A phenylalanine sits in a loop between two helices of the target, flanked by a threonine and a proline. Around it lie a second phenylalanine, a methionine, several arginines and loops rich in small residues. The target is an NAD(P)-dependent dehydrogenase of the short-subunit alcohol dehydrogenase family, from Hyphomicrobiales.

Its sequence is: MDETGRPVAIVTGAAQGMGRAHALGLAAAGFRVVGLDHAPDPLAAFTAELRAVAPDSLTVAVDVTSETSVAAGIAQILDAAGRIDVLVNNAGGATTGKPLAGMSLAEFEAELRLNLTSQFLCIRAVLPAMQQQGAGSIVNIATTSAFSGVTAALHRPGETANLVGYVAAKGGVIGLTRALARELGPTGIRVNAVAPGFTPTPRVKATFPAAAMARMVSDQAFARPQEPDDATGAVVFLASPAAQFVTGQVIRVDGGGSMG

The starting design, an 89-residue minibinder, is: SFEELRKLTKEFLETMSKKNDSDSKKEKKKLEKEAEKVWKKFIAAYQEVAEEIKKDEDDDDSDEEEVEEDALELEYVFQDLMAMAILLQ

This is the structural model for those sequences.
Amino acid sequence: MDETGRPVAIVTGAAQGMGRAHALGLAAAGFRVVGLDHAPDPLAAFTAELRAVAPDSLTVAVDVTSETSVAAGIAQILDAAGRIDVLVNNAGGATTGKPLAGMSLAEFEAELRLNLTSQFLCIRAVLPAMQQQGAGSIVNIATTSAFSGVTAALHRPGETANLVGYVAAKGGVIGLTRALARELGPTGIRVNAVAPGFTPTPRVKATFPAAAMARMVSDQAFARPQEPDDATGAVVFLASPAAQFVTGQVIRVDGGGSMG
Amino acid sequence: SFEELRKLTKEFLETMSKKNDSDSKKEKKKLEKEAEKVWKKFIAAYQEVAEEIKKDEDDDDSDEEEVEEDALELEYVFQDLMAMAILLQ
Repeated sequence: MDETGRPVAIVTGAAQGMGRAHALGLAAAGFRVVGLDHAPDPLAAFTAELRAVAPDSLTVAVDVTSETSVAAGIAQILDAAGRIDVLVNNAGGATTGKPLAGMSLAEFEAELRLNLTSQFLCIRAVLPAMQQQGAGSIVNIATTSAFSGVTAALHRPGETANLVGYVAAKGGVIGLTRALARELGPTGIRVNAVAPGFTPTPRVKATFPAAAMARMVSDQAFARPQEPDDATGAVVFLASPAAQFVTGQVIRVDGGGSMG
Repeated sequence: SFEELRKLTKEFLETMSKKNDSDSKKEKKKLEKEAEKVWKKFIAAYQEVAEEIKKDEDDDDSDEEEVEEDALELEYVFQDLMAMAILLQ
């Protein structure tokens, strides 16, 4: 806990979407939150919003794909807060949708760097502080596509769009979660993942046809699209002492779209 | 038409690839706006095809086998729609 007795939580990719929801949810749950994002303008606007809920919170500009940027950002957080209790590895996103035959090695490696290597870099950077404290909670954001292979239905090889690199990277996040839970458990550090379903942003939702929306929701037990904050309760639970005996686990939050 | 939907999917994916390859923040922003325009054209074309299939399902004069084939084809296109939506996020 910092000088005010509040635990300190880092959220990567915090300026928008699910990361914003997770950061605000952790702030509402009593955490001092540090939001990380690479884009300066959205980050500045988010700082004011975050401080309205938790006044001691801050934002730091970090490129999670850069080892030196991550190291500098974590050093800045430790200077400001003196501890790190929670890391939420939320930064990521799909960047290419080409079928395998049209995908370059560089495109595939870029997907891995953004969605898998970045989480490794952030974990490694916070680890010394968590080990010194004898406690920590790492929450990695995966996707339910890592279990299903894709979000939907039928493919024509070479024609239908596909998210090969993104799905592979997020499958790697699940493996990373399990391996580190085993390694870090003796030091009092828990490592878990949350796997959300498809969570349309406002601009996607505003353009989505009613027929496509109905088709998408028909794969879920719940009859509505997922919202950015639907997974936040799982993130807050895993961050909290209520999850003190939970490590190495993946919680799917997709309205019942997949089960297992 | 389904040919139009497939063409727009390819255009969208190529635009995103060009964005990823660009070194310029200005060019990346331009290409993202271009991809969003292609997305909107795709959605309009998708709506037209979906409405036509629904109209044909309700029409006694429609070829039942052709309607079923078009409905199946729309399922393939739905994967394209979902992938593009995820990329726009």

All structures here are predicted, and each outcome comes from comparing computed interfaces rather than from measurement. Every mutant is made from, and judged against, the best design so far, called the template.

On the binder's third helix, Tyr76 rests against the target's Leu154, His155 and Arg156, while Phe78 meets its Ala212, Arg215 and Met216. Is a mutant with Y76F and F78I better, worse or tied? It is predicted to be worse. Phe76 keeps only His155, and Ile78 loses Ala212. Reduced surface coverage is a likely cause, though neither swap can be blamed alone.

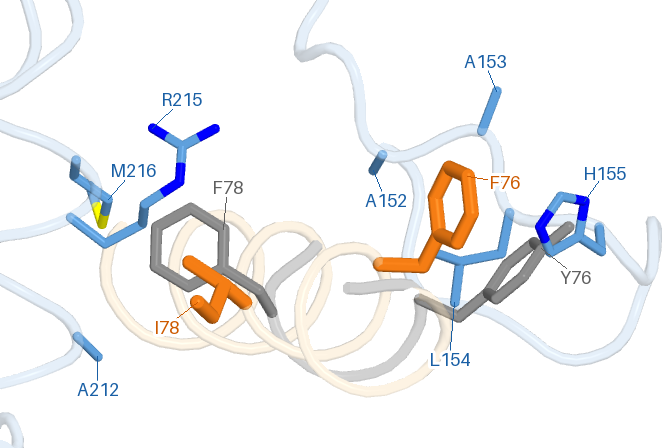
Y76F and F78I near target His155, Ala212, Arg215 and Met216, with old side chains gray, new ones orange and target residues blue. Each close-up shows one of several predicted models, with close polar atoms joined by dashes; the discussion ignores those that don't recur across predictions.

Leu13, on the binder's first helix, lies against target Gly97 and Ala161. Would L13Q disrupt binding? Yes, predicted binding weakens. Gln13 hydrogen-bonds to the backbone of target Gly97 and Thr160, but those bonds may not repay the loss of nonpolar contact.

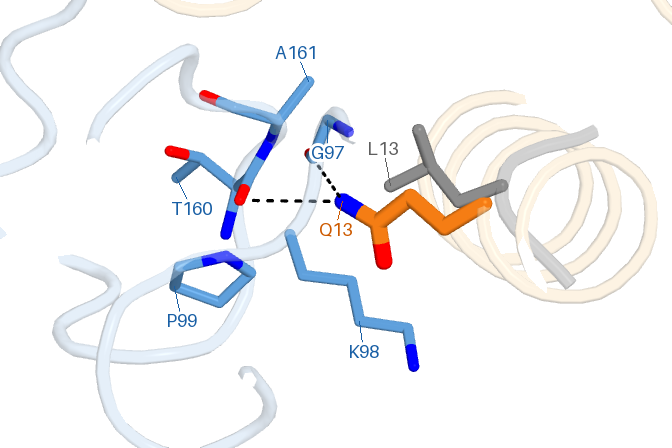
L13Q beside target Gly97, Thr160 and Ala161.

Binder Asp80, in the third helix, touches target Thr160 and hydrogen-bonds to the backbone of Ala161. Would a D80Y mutant lose grip? Yes, its modelled grip loosens. Tyr80 spreads over target Glu159, Thr160 and Ala161 and bonds to the Glu159 backbone instead. A compact carboxylate probably suits this loop better than a ring.

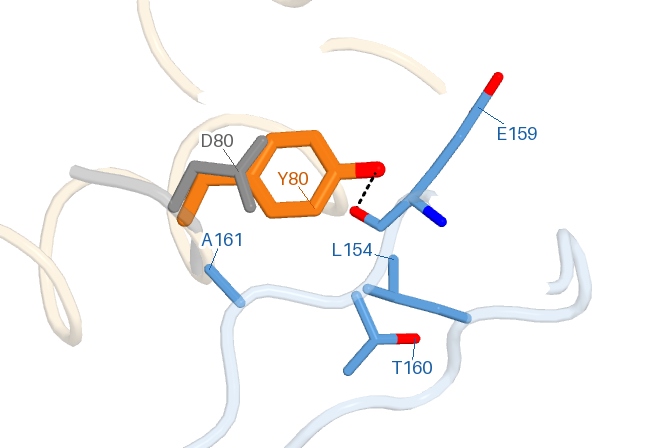
D80Y beside target Glu159, Thr160 and Ala161.

Glu36, in the binder's second helix, forms a salt bridge with target Arg203, and Met82, in the third, nestles among target Phe198, Phe208 and Met216. Do E36G and M82G together improve or spoil binding? They are predicted to spoil it. Neither glycine keeps a steady contact. Emptying a hydrophobic cluster and making the helices more flexible could both hurt, but the swaps are not tested separately.

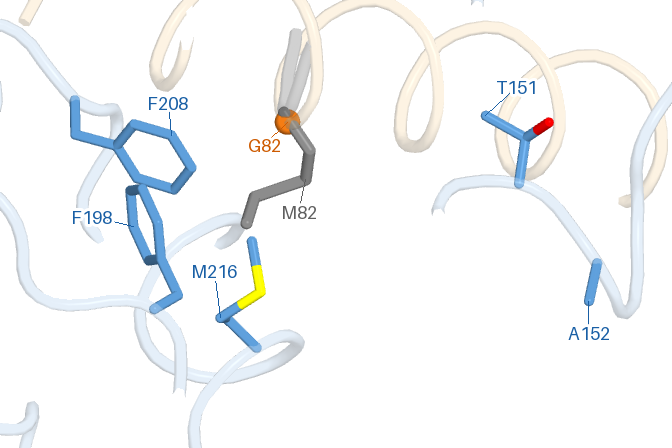
M82G among target Phe198, Phe208 and Met216.

Binder Leu13 contacts target Gly97 and Ala161, whereas Glu66, in the third helix, has no steady partner on the target. Does L13R with E66D damage the interface? Yes, computed binding suffers. Arg13 touches Ala161 and bonds to the target's Glu159 backbone, Asp66 remains unengaged, and binder Asp80 loses its bond to Ala161. The arginine is the likelier cause, although the pairing leaves that open.

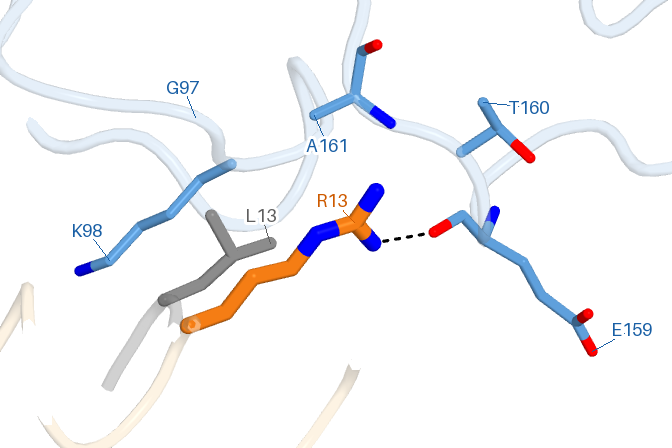
L13R near target Gly97, Glu159 and Ala161.

At the end of the third helix, binder Leu88 leans on target Arg203 and Val204, its backbone hydrogen-bonding to the arginine. Does L88E come out better, worse or tied? The prediction is a tie, so the template stays. Glu88 still touches Val204 and forms a salt bridge with Arg203, while binder Glu36 loses its own. One charge pair may simply replace another.

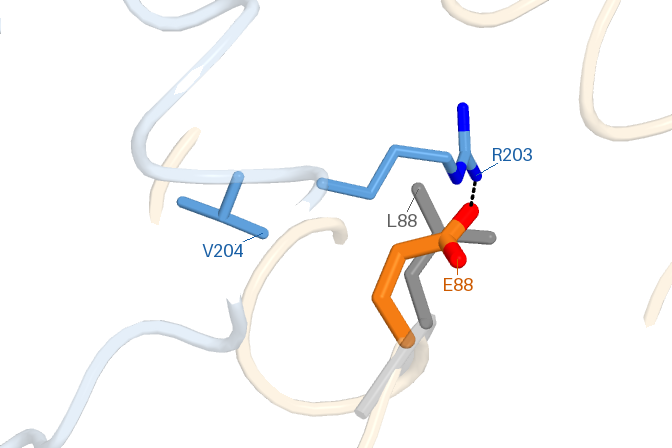
L88E beside target Arg203 and Val204.

Binder Glu75, in the third helix, lies along target Arg215 and forms a salt bridge with it. Would E75Y disrupt binding? Yes, binding is expected to weaken. Tyr75 still lies against the arginine but cannot balance its charge, which suggests that the charge pairing matters here.

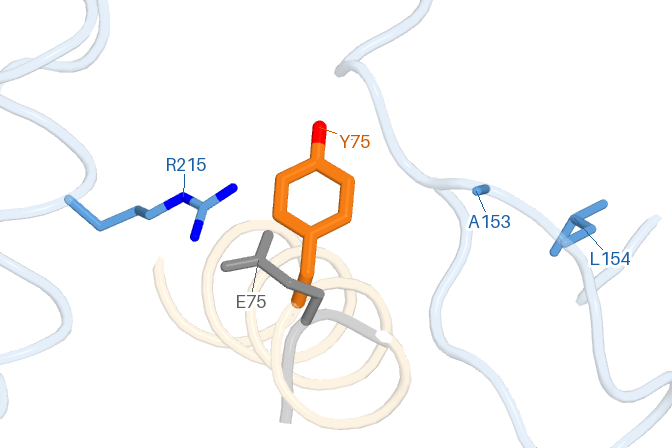
E75Y near target Ala153, Leu154 and Arg215.

On the binder's second helix, Lys40 meets target Thr207 and Ile43 meets target Pro209. Would a mutant with K40R and I43Y lose grip? Yes, its predicted grip loosens greatly. Arg40 only grazes Thr207, while Tyr43 contacts both Thr207 and Pro209. The bulky ring may crowd this loop and shift the binder, though its effect cannot be separated from the arginine's.

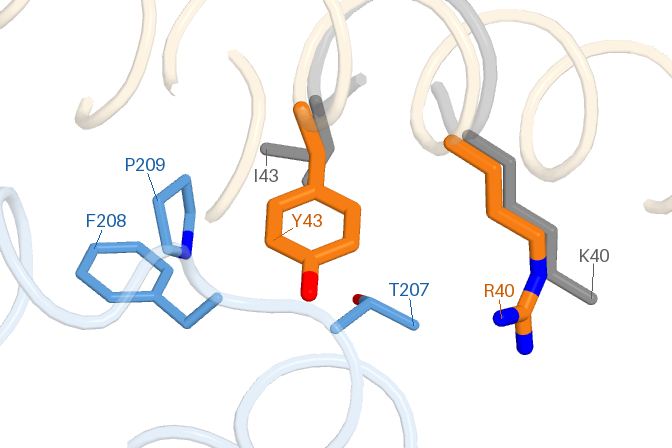
K40R and I43Y beside target Thr207, Phe208 and Pro209.

Binder Glu73, in the third helix, makes a salt bridge with target Arg156. Does E73P tend to improve or spoil binding? In the model, it spoils it. Pro73 has no steady target contact, and binder Tyr76 also parts from Arg156. Besides removing the charge, proline lacks the backbone hydrogen a helix relies on and may distort it.

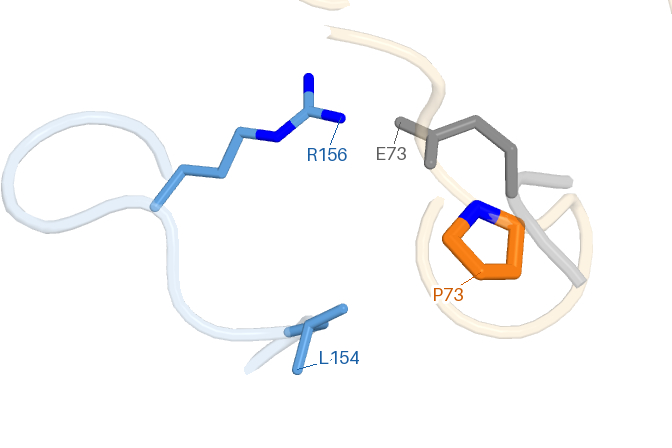
E73P near target Leu154 and Arg156.

Binder Leu13 covers target Gly97 and Ala161, which belong to separate loops. Does L13A damage the interface? Yes, predicted binding suffers. Ala13 merely brushes Gly97. With glutamine and arginine also appearing in poorer mutants, this position seems to need both reach and nonpolar character.

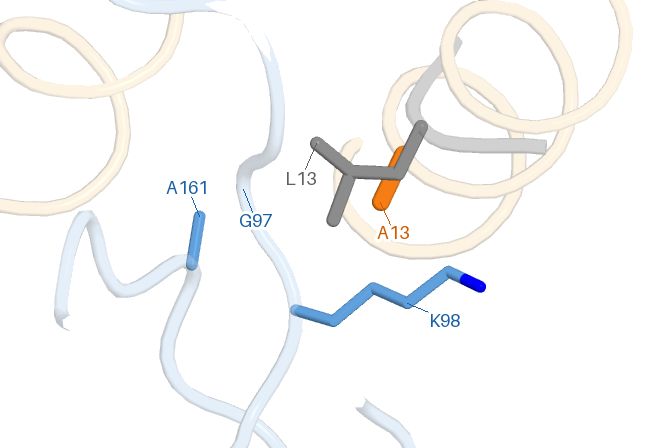
L13A near target Gly97, Lys98 and Ala161.

The binder's terminal Gln89 sits against target Phe198, Pro200 and Thr201, hydrogen-bonding to Thr199 and Thr201. Is Q89H better, worse or tied? It is computed to tie and is not kept. His89 makes only faint contact with target Thr201 and Arg203. The contacts do not explain why losing those bonds costs so little.

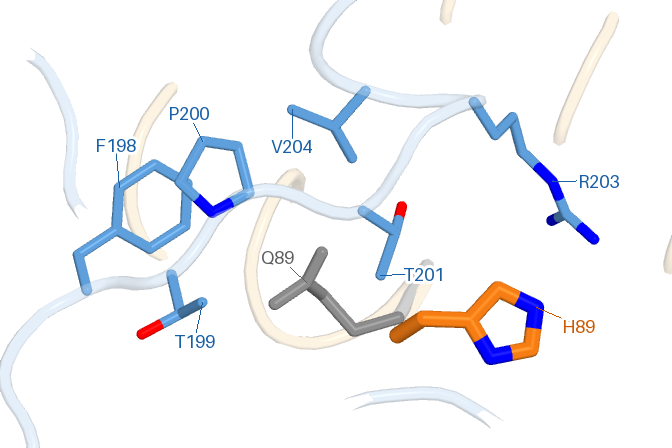
Q89H near target Phe198, Thr199, Thr201 and Arg203.

Binder Leu87, late in the third helix, touches target Ala94, Thr95, Thr96 and Leu163. Would L87V disrupt binding? No, it enhances predicted binding, and this mutant becomes the template. Val87 keeps Ala94, Thr95 and Thr96 but gives up Leu163. A shorter side chain may fit more easily against the loop, though no new contact accounts for the gain.

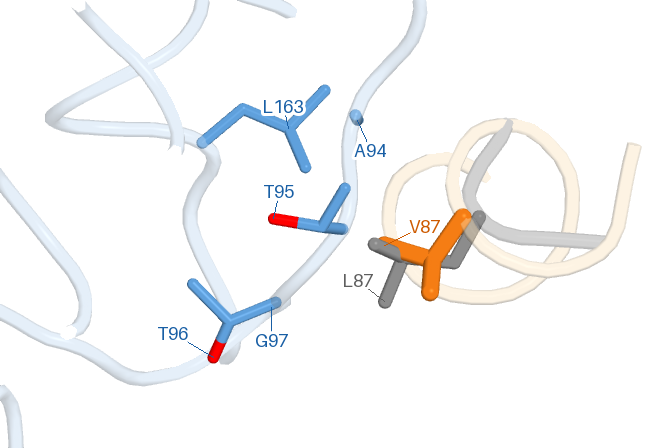
L87V beside target Ala94, Thr95, Thr96 and Leu163.

In the new template, Leu81 of the third helix rests on target Phe208, Pro209 and Ala212. Would an L81K mutant lose grip? Yes, its modelled grip loosens sharply. Lys81 retains only Phe208, while binder Tyr46 loses Pro209 and binder Phe78 loses Ala212. Burying a charge in this nonpolar patch is probably costly and seems to unsettle the neighbours too.

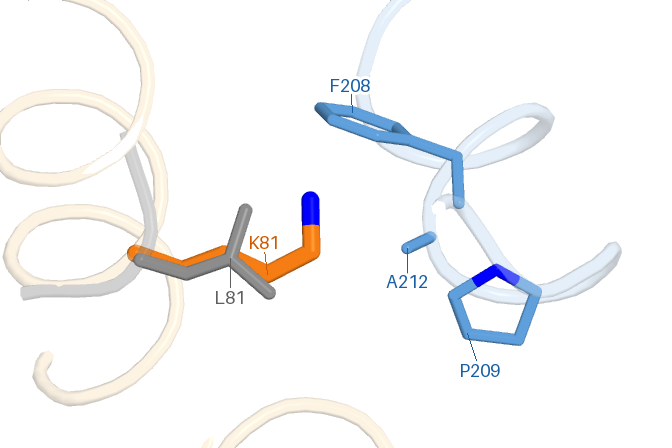
L81K beside target Phe208, Pro209 and Ala212.

Binder Asp80 still touches target Thr160 and bonds to the Ala161 backbone. Does D80A improve or spoil binding? It is expected to spoil it. Ala80 scarcely reaches Ala161, and its side chain cannot hydrogen-bond. Since a large and a small replacement both lose that bond and both fare worse, the bond is probably what makes aspartate useful.

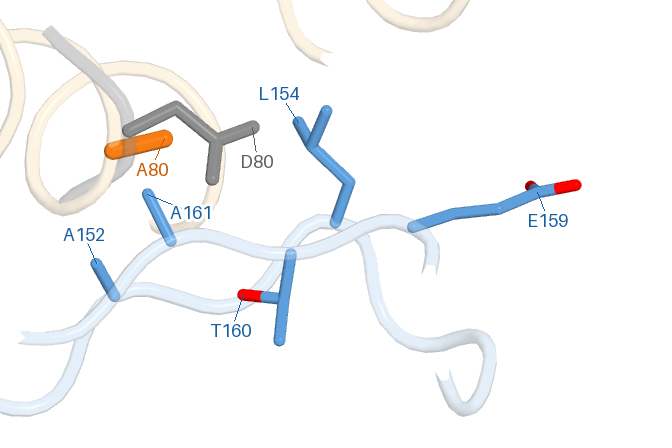
D80A near target Glu159, Thr160 and Ala161.

On the template's second helix, Glu36 now rests against target Arg203, and Ile43 against target Pro209. Does E36F with I43A damage the interface? No, predicted binding benefits, and both swaps join L87V in the template. Phe36 spans target Arg203 and Thr207, Ala43 keeps Pro209, and binder Trp39 gains contact with Thr207 and Pro209. The ring may cover more surface while alanine lets the helix settle closer. That would fit the poorer Gly36 and Tyr43 mutants, but neither swap can take the credit alone.

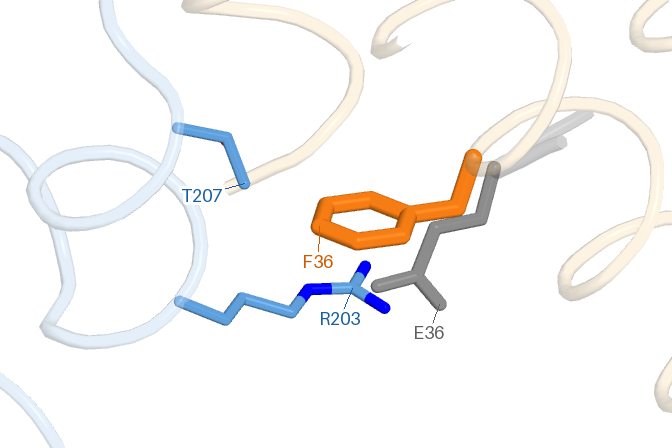
E36F beside target Arg203 and Thr207.

Met16, in the binder's first helix, lightly brushes target Thr95. Would M16R disrupt binding? No, modelled binding looks undisturbed, and the template stays. Arg16 hydrogen-bonds to the Thr95 backbone, a gain perhaps offset by the cost of restraining a long, well-hydrated side chain.

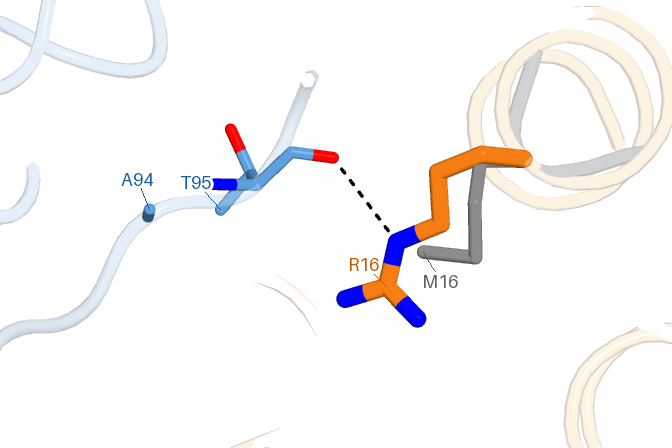
M16R near target Ala94 and Thr95.

One turn along, binder Asn20 hydrogen-bonds to the backbone of target Thr95. Would an N20T mutant lose grip? No, its predicted grip stays about the same, and the swap is not kept. Thr20 only skims target Thr95 and Glu107, suggesting that the original bond contributes little.

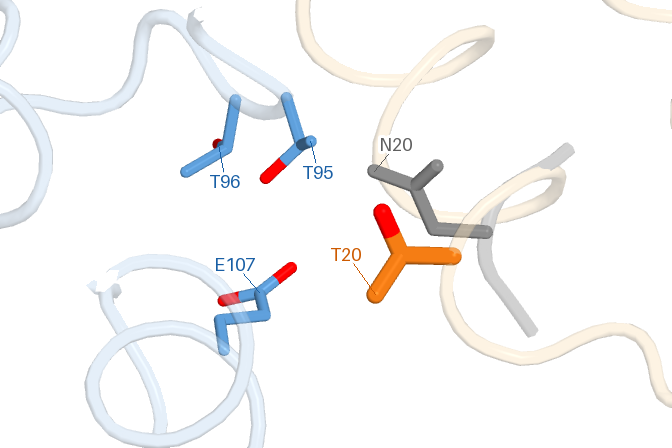
N20T near target Thr95, Thr96 and Glu107.

The best design overall carries E36F, I43A and L87V. It is predicted to be far better than the starting design, and its interface is modelled with confidence.

Its sequence is: SFEELRKLTKEFLETMSKKNDSDSKKEKKKLEKEAFKVWKKFAAAYQEVAEEIKKDEDDDDSDEEEVEEDALELEYVFQDLMAMAIVLQ

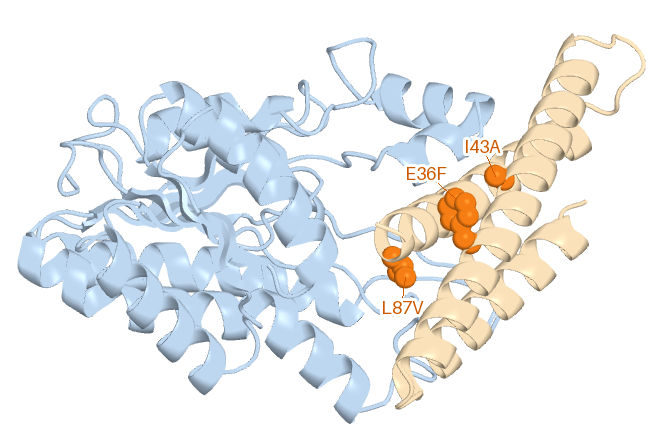
The whole final complex, with the target pale blue, the binder pale orange and the E36F, I43A and L87V side chains as orange spheres.

The predictions favor a binder whose third helix lays nonpolar side chains, Phe78, Leu81 and Met82, across the target patch formed by Phe198, Phe208, Pro209, Ala212 and Met216. The evidence is clearest for Leu81, since the other two change only in paired swaps. Beside this core, they favor an aromatic Phe36 together with a small Ala43, flanking Trp39 on the second helix. Against the target loop from Ala94 to Gly97, they prefer leucine at binder position 13 and the shorter valine at 87.

Among polar contacts, they favor a short hydrogen-bond acceptor, Asp80, at the target's Ala161 backbone, and the acids Glu73 and Glu75 opposite target Arg156 and Arg215. Binder positions 16, 20, 88 and 89 tolerate the swaps tried. Above all, the predictions argue against a positive charge at binder position 81 and against a bulky ring at 43 paired with arginine at 40. They also disfavor glycine or proline at the helical contact positions tried, and trading the nonpolar contact at 13 for hydrogen bonds.